# Mutating a minibinder against a bacterial JAB domain-containing protein

Target, a bacterial JAB domain-containing protein: MRVYLSENAFIDLLLSSAEVYKRECLGFLLGYKLEDRFIIEHAFSFQTAYRKHKGVVSFDRSHKKIDPILERLDRIQIIGDFHSHTQFGTMKGLPFPSPEDIEGMAADHIYLIVAINNNKKTMSWAENRDSTVSGSVGDFFFKISAYFLNGSSSVRKAKIHCPFPPGF

Starting binder: MTQEEAEAFLAKIEISIKKIRKRAKKENDPEEEKKILELHLQIARRYLKKKGFEKELDELLEKQGFKFDENGKLIFTKPFN

Backbone model:
């Protein structure tokens, strides 16, 4: 399984996750599901919704806010969700789904995790051999990973492709 | 990026600045909120620079009491409050 992350979705993931760094950021992924890939065109965060450490915040309530947007974007679909894992003290934000995250996964959806940690080293943005994308902004290191349920309902990692906006 | 898209993006950044300032007044750790704001604005600046709208961001930041130094660090020219 492959994930193609658009420039706009990439920027939205970073900005949304950074804005609420102390807590989990949660949002929807908008785009297209094909047989062997997801194309993510937009990420829409719940900027006004209550956020919790659990990744299973109220999708039903949030659909009421996003439905008018979907009416304007012909053929585009909600294809999954994203949330952030941020460093808390000495506890690192891990690029892996928690047991609670896995319980909330549905078939035919893609799930992105934006892990953010302090890092003294500045790292260039890259697509990695472990199927993630990562890089630095300022004193922070970002790692984006993608997960899905395969035909046996096992959690699998998807390979992310990202063109990165100019200057990243 | 069109002028209209840039204006919408900048409006979104301004809203985020307001949210972070409001949160900082409620929190006991305003220095952490300053780091969060710096990160958020560093992302926005990197994106807008290559889209040709860095000047418009700098103007918005100046009104809000911020500027970036030569090393990309956020400097507060007015109280963060």
């Amino acid at each position: 399984m492959r994930v193609y992350l658009s420039e706009n979705a990439f920027i939205d993931l970073l900005l949304s996750s950074a804005e609420v760094y102390k807590r989990e950021c949660l949002g929807f992924l908008l785009g297209y599901k094909l047989e062997d890939r997801f194309i993510i065109e937009h990420a829409f965060s719940f900027q006004t919704a209550y956020r919790k450490h659990k990744g299973v915040v109220s999708f039903d309530r949030s659909h009421k806010k996003i439905d008018p947007i979907l009416e304007r974007l012909d053929r585009i679909q909600i294809i999954g969700d994203f949330h952030s894992h941020t460093q808390f003290g000495t506890m690192k934000g891990l690029p892996f789904p928690s047991p609670e995250d896995i319980e909330g996964m549905a078939a035919d959806h893609i799930y992105l995790i934006v892990a953010i940690n302090n890092n003294k080293k500045t790292m260039s943005w890259a697509e990695n051999r472990d199927s993630t994308v990562s890089g630095s902004v300022g004193d922070f290191f970002f790692k984006i990973s993608a997960y899905f349920l395969n035909g046996s309902s096992s959690v699998r990692k998807a390979k992310i492709h990202c063109p990165f906006p100019p200057g990243f | 990026m069109t002028q209209e898209e840039a204006e919408a993006f900048l409006a979104k950044i301004e809203i985020s600045i307001k949210k972070i300032r409001k949160r900082a007044k409620k929190e006991n750790d305003p220095e952490e909120e300053k780091k969060i704001l710096e990160l958020h604005l560093q992302i926005a600046r990197r994106y807008l620079k290559k889209k040709g709208f860095e000047k418009e961001l700098d103007e918005l930041l100046e009104k809000q009491g911020f500027k970036f130094d030569e090393n990309g660090k956020l400097i507060f020219t007015k109280p963060f409050n």

All structures and binding changes described here were computed for each variant, not measured.

## Round 1: Ser16→Tyr + Ile43→Tyr + Arg46→Trp

In the starting binder, the first parent sequence, Ser16 of helix 1 hydrogen-bonded to target Glu19. In helix 2, Ile43 packed against target Leu14, Leu15 and Val137, while Arg46 met target Ser136, Val137 and Phe168.

The variant was predicted to underperform the parent sequence by far and, like every variant that brought no improvement, was set aside. It could not be placed reliably on the target. Three bulky rings may have overfilled the interface.

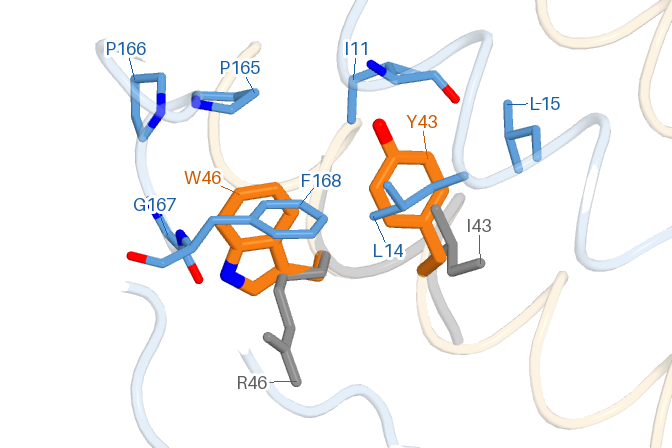
Ile43→Tyr and Arg46→Trp overlaid on the parent's pose near target Leu14, Leu15 and Phe168, with old side chains gray, new ones orange and target residues blue. Throughout, dashed lines are the polar contacts of just the one model drawn; the description keeps to bonds found in a majority of the models.

## Round 2: Gln42→Asn + Ala44→Met + Lys73→Arg

Binder Gln42 grazed target Val137 and Gly138, and Ala44 grazed target Leu15. Lys73, on a binder strand, formed a salt bridge with target Asp139.

The variant was predicted to associate less readily than the parent. Asn42 stayed peripheral and Arg73 kept the bridge. Met44 packed against target Leu15, but binder Ile13 lost that contact and Ser16 lost its hydrogen bond, suggesting that helix 1 had shifted.

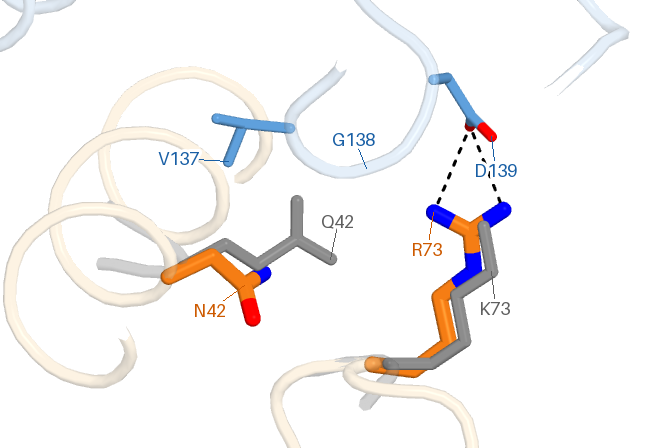
Lys73→Arg and Gln42→Asn beside target Val137, Gly138 and Asp139.

## Round 3: Lys19→Leu + Glu32→Arg

Binder Lys19 paired with target Glu19 and hydrogen-bonded to target Gln47. Glu32 rested against target Lys22.

These mutations sharply reduced predicted binding. Leu19 made neither polar contact, and Arg32 lay against target Tyr21 and Lys22, where its positive charge was probably unwelcome.

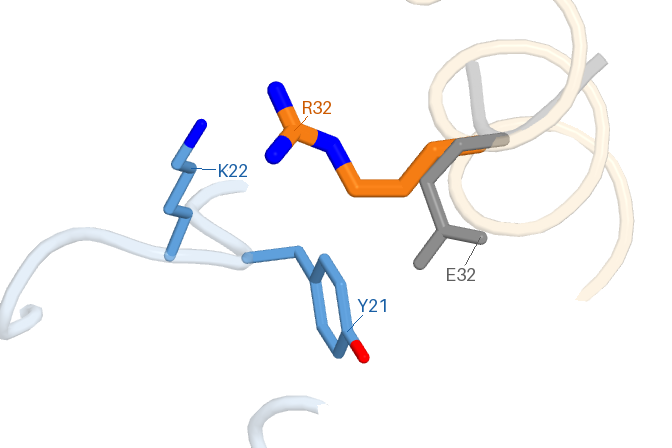
Glu32→Arg beside target Tyr21 and Lys22.

## Round 4: Glu33→Leu + Leu39→Glu + Arg46→Met

In binder helix 2, Glu33 brushed target Lys22, and Leu39 sat among target Ala18, Val137, Phe140 and Phe142. Arg46 hydrogen-bonded to the backbone of target Ser136.

The set strongly disfavored binding in the prediction, and no reliable pose emerged. Burying a carboxylate in Leu39's hydrophobic pocket was a plausible cause, though not an isolated one.

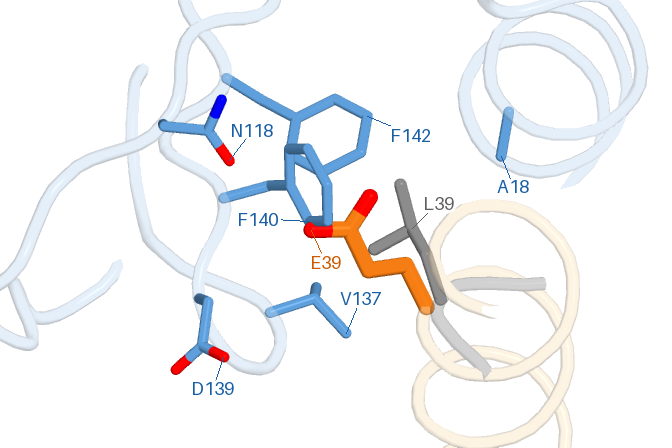
Leu39→Glu overlaid on the parent's pose near target Ala18, Val137, Phe140 and Phe142.

## Round 5: Asp29→Tyr + Glu33→Asp + Leu39→Lys

Binder Asp29, in a loop, and Glu33 both skimmed target Lys22, while Leu39 occupied its pocket.

Predicted binding was far worse than the parent's. Tyr29 and Asp33 made no lasting contact. Lys39 bridged to target Asp139, which binder Lys73 lost, and touched only Phe140 of the target pocket. The exchanged salt bridge apparently could not replace hydrophobic packing.

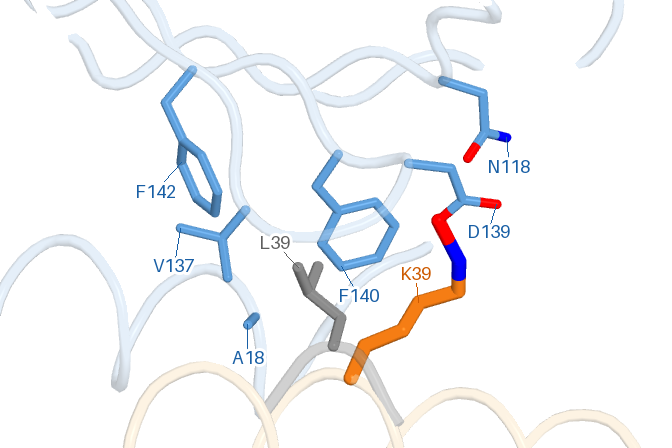
Leu39→Lys near target Val137, Asp139, Phe140 and Phe142.

## Round 6: Ala6→Leu + Pro30→Asp

Neither Ala6, in binder helix 1, nor Pro30, early in helix 2, touched the target consistently.

The variant was predicted to outperform the parent and became the new parent sequence. Both positions remained outside the interface, yet binder Tyr47 gained a hydrogen bond to target Glu7, and Lys50 one to the backbone of target Pro166. The effect was presumably indirect, perhaps through the binder's fold.

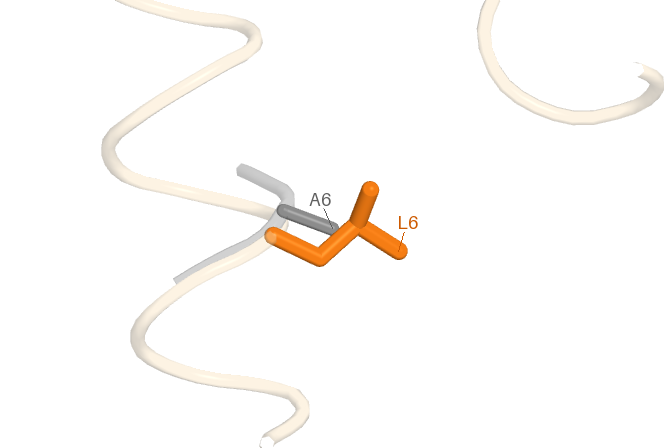
Ala6→Leu, with no target residue close enough to be drawn.

## Round 7: Phe9→Trp + His40→Arg + Lys51→His

Binder Phe9 and His40 both packed against target Leu15, and His40 also against target Glu19. Lys51 paired with target Glu7.

The variant was expected to associate much less readily than the parent. Trp9 packed against target Ile11 and Leu15, Arg40 bridged to target Glu19, and His51 kept only a hydrogen bond. Binder Lys12, Ile13 and Ser16 all lost contacts, so the larger side chains may have displaced helix 1.

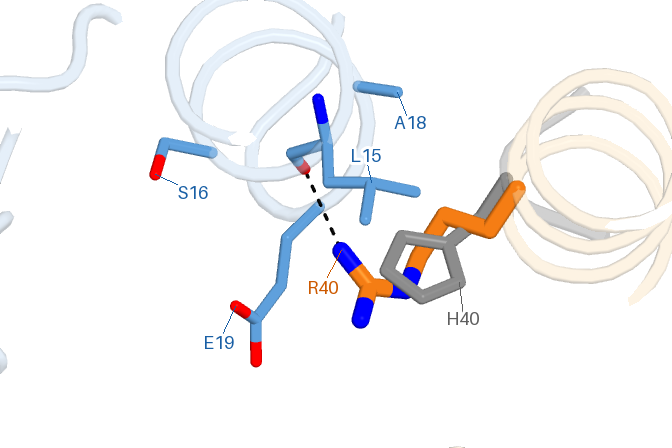
His40→Arg near target Leu15, Ala18 and Glu19.

## Round 8: Lys12→Leu + Ile36→Glu

Binder Lys12 formed a salt bridge with target Asp12, and Ile36 packed against target Glu19, Tyr21 and Lys22.

The mutations greatly reduced modelled binding. Leu12 lost touch with the target, while Glu36 hydrogen-bonded to the backbone of target Tyr21 and Lys22. These bonds probably did not repay the lost bridge and nonpolar packing, and the Arg23 residues of binder and target also drew close.

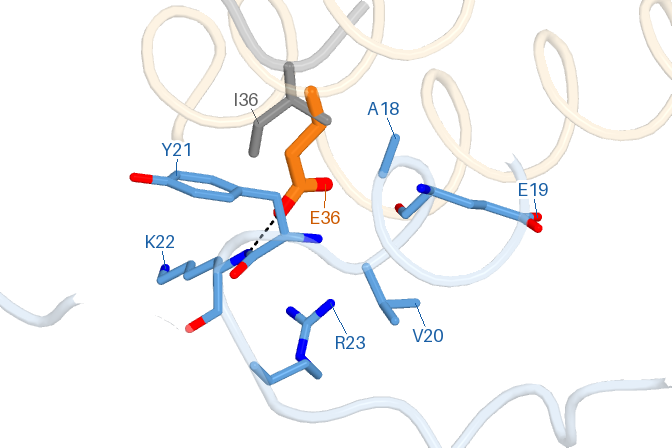
Ile36→Glu beside target Val20, Tyr21 and Lys22.

## Round 9: Ser16→Lys + Glu33→Phe

Binder Ser16 hydrogen-bonded to target Glu19, and in this parent Glu33 paired with target Lys22.

The pair disfavored predicted binding. Lys16 bridged to target Glu19, but Phe33 made no stable contact, and binder Glu27 and Asp29 also released target Lys22. The longer residue at position 16 may have disturbed the fit.

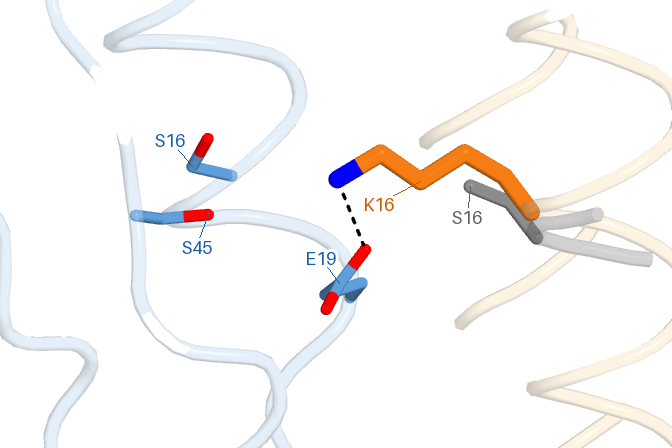
Ser16→Lys near target Ser16, Glu19 and Ser45.

## Round 10: Lys19→Ala + Glu33→Phe

Binder Lys19 now rested against target Gln47, while Glu33 bridged to target Lys22.

Predicted binding was about on par with the parent's, and the parent was retained. Ala19 only grazed target Glu19 and Phe33 again lost contact, but binder helix 1 gained packing against target Ile66 and Asp67. Unless this masked a loss, Phe33 was tolerable, pointing toward Lys16 in round 9.

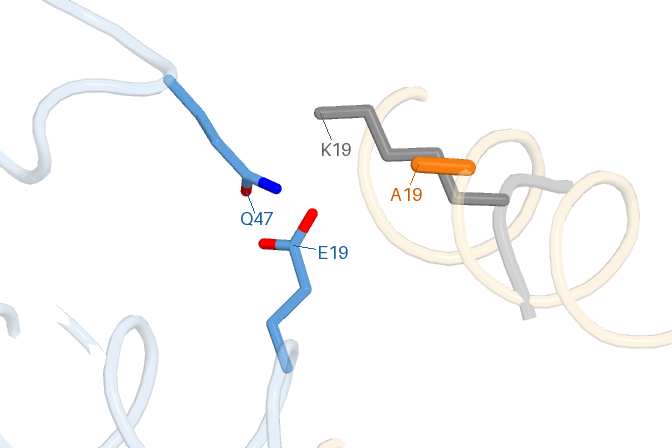
Lys19→Ala near target Glu19 and Gln47.

## Round 11: Arg23→His + Ala44→Val

Binder Arg23 hydrogen-bonded to the backbone of target Glu19, and Ala44 lay at the edge of target Leu15.

The variant was predicted to fall far short of the parent. Val44 packed against target Leu15, but His23 lost the backbone bond, and binder Glu27 lost its bridges to target Lys22 and Arg23. Histidine was probably too short to anchor this end of helix 1.

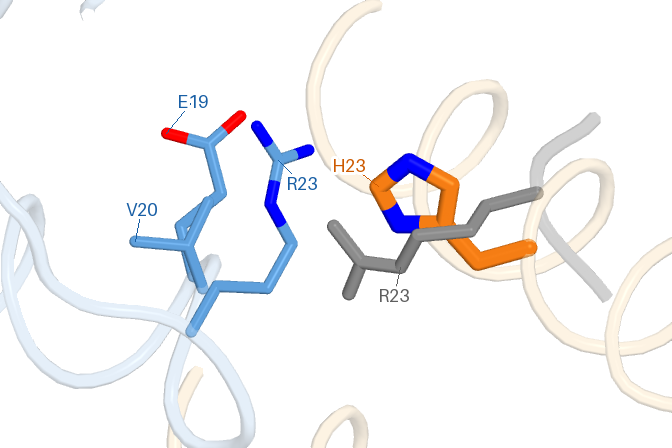
Arg23→His near target Glu19, Val20 and Arg23.

## Round 12: His40→Tyr + Arg46→Lys + Phe66→Met

Binder His40 packed against target Leu15 and Glu19. Arg46 lay on target Val137 and Phe168, bonding to the backbones of target Ser136 and Phe168. Phe66, on a binder strand, made no steady contact.

The variant was predicted to associate more readily and became the parent sequence. Tyr40 kept the same partners, Lys46 gave up only the Ser136 bond, and Met66 stayed clear. Binder Ile43 now reached target Phe142, although Ile13 left target Leu15. Helix 2 may have seated more snugly, but no single mutation could be credited.

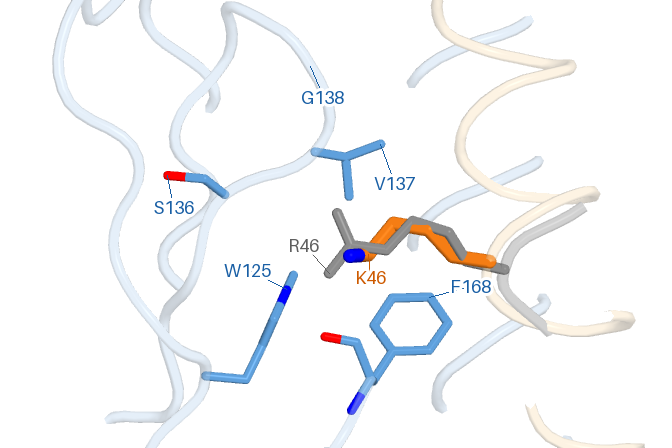
Arg46→Lys near target Ser136, Val137 and Phe168.

## Round 13: Leu39→Phe + Tyr40→His + Lys50→Asp

Binder Leu39 filled its pocket, Tyr40 covered target Leu15 and Glu19, and Lys50 hydrogen-bonded to the backbones of target Phe164 and Pro166.

The mutations reduced predicted binding. Phe39 reached target Tyr21 and Ile116 but left Val137, His40 kept the same partners, and Asp50 bonded to target Gly167 instead. The binder's salt bridges to target Lys22 disappeared, perhaps because the larger residue 39 shifted helix 2.

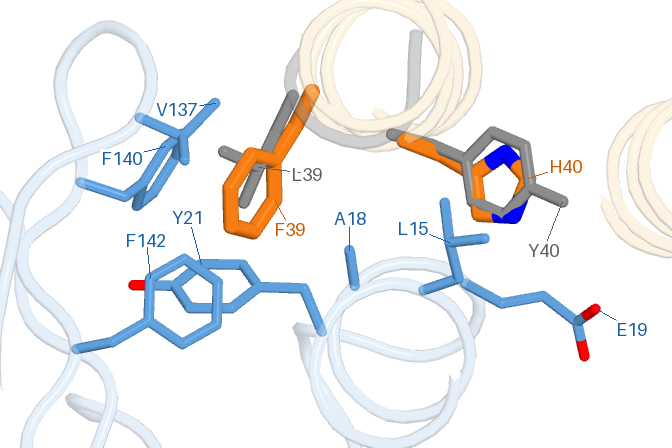
Leu39→Phe and Tyr40→His near target Leu15, Glu19, Tyr21, Phe140 and Phe142.

## Round 14: Glu32→Asp + Lys50→Arg

Binder Glu32 rested on target Lys22, and Lys50 held the backbone at target Phe164 and Pro166.

The pair had an essentially neutral influence on predicted binding and was not carried forward. Both replacements preserved charge and contacts, which likely explained the tolerance.

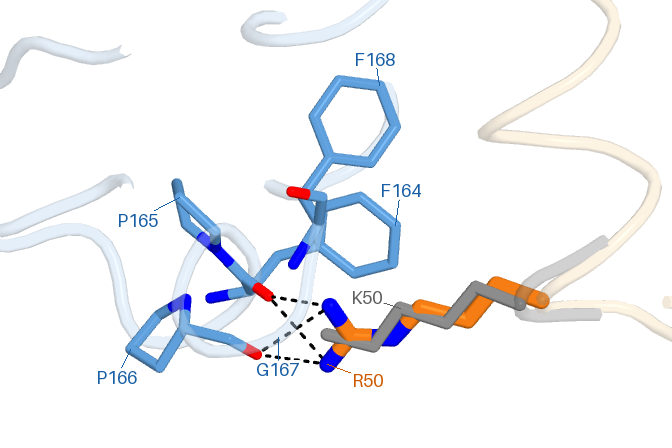
Lys50→Arg beside target Phe164, Pro165 and Pro166.

## Round 15: Phe9→Leu + Ser16→Pro

Binder Phe9 packed against target Ile11 and Leu15, and Ser16 hydrogen-bonded to target Glu19.

Computed binding was much worse than the parent's. Leu9 lost its hold, Pro16 touched target Glu19 without bonding, and binder Ile20, Glu27 and Asp29 lost contacts. Proline lacks a backbone amide hydrogen and may have distorted helix 1.

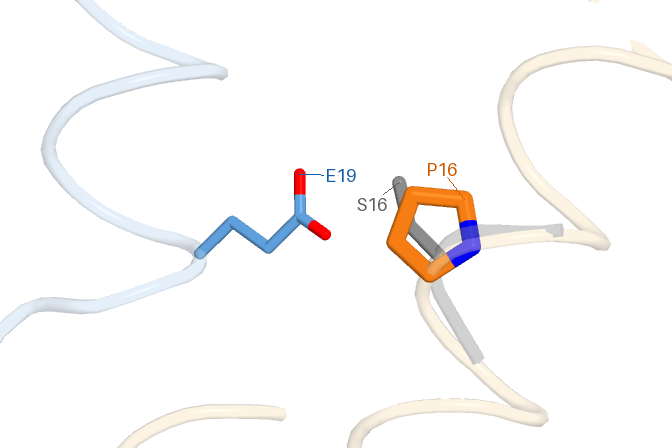
Ser16→Pro beside target Glu19.

## Round 16: Lys19→Arg + Ala44→Val + Lys50→Arg

Binder Lys19 only brushed target Glu19 and Gln47, Ala44 grazed target Leu15, and Lys50 bonded to target Phe164 and Pro166.

The variant was predicted roughly to match the parent, which was retained. Arg19 bridged to target Glu19, Val44 packed against target Leu15, and Arg50 preserved the backbone bonds, without net benefit. The apparent tolerance of Val44 implicated His23 in round 11.

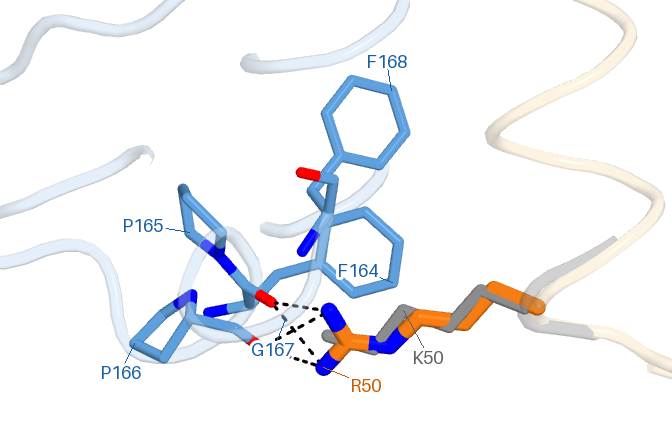
Lys50→Arg near target Phe164, Pro166 and Phe168.

## What the predictions favor

The best design came from round 12 and carried Ala6→Leu + Pro30→Asp + His40→Tyr + Arg46→Lys + Phe66→Met. It was predicted to bind far better than the starting binder, with a confidently modelled interface.

Final binder: MTQEELEAFLAKIEISIKKIRKRAKKENDDEEEKKILELYLQIARKYLKKKGFEKELDELLEKQGMKFDENGKLIFTKPFN

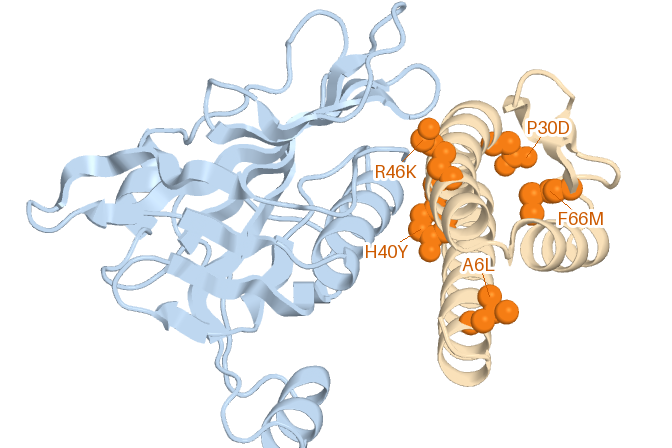
The final complex, with the target pale blue, the binder pale orange and side chains that differ from the start as orange spheres.

Because mutations came in groups, preferences at single positions remain inferences. The predictions favor a hydrophobic core of binder Phe9, Ile36, Leu39, Tyr40, Ile43 and Tyr47, covering target Ile11, Leu14, Leu15, Ala18, Tyr21, Val137, Phe140 and Phe142.

Around it, they favor complementary charges: binder Lys12, Lys51 and Lys73 opposite target Asp12, Glu7 and Asp139, and acidic residues at binder positions 27, 29, 32 and 33 near target Lys22. They also favor a small serine at 16 and a long arginine at 23 for hydrogen bonding to target Glu19, with lysine at 46 and lysine or arginine at 50 holding the backbone of the target's C-terminal loop.

They disfavor charge at binder positions 36 and 39, bulkier residues at 39 and 43, arginine at 32, and large side chains or proline at 16. An added salt bridge was generally a poor trade when established contacts were lost with it.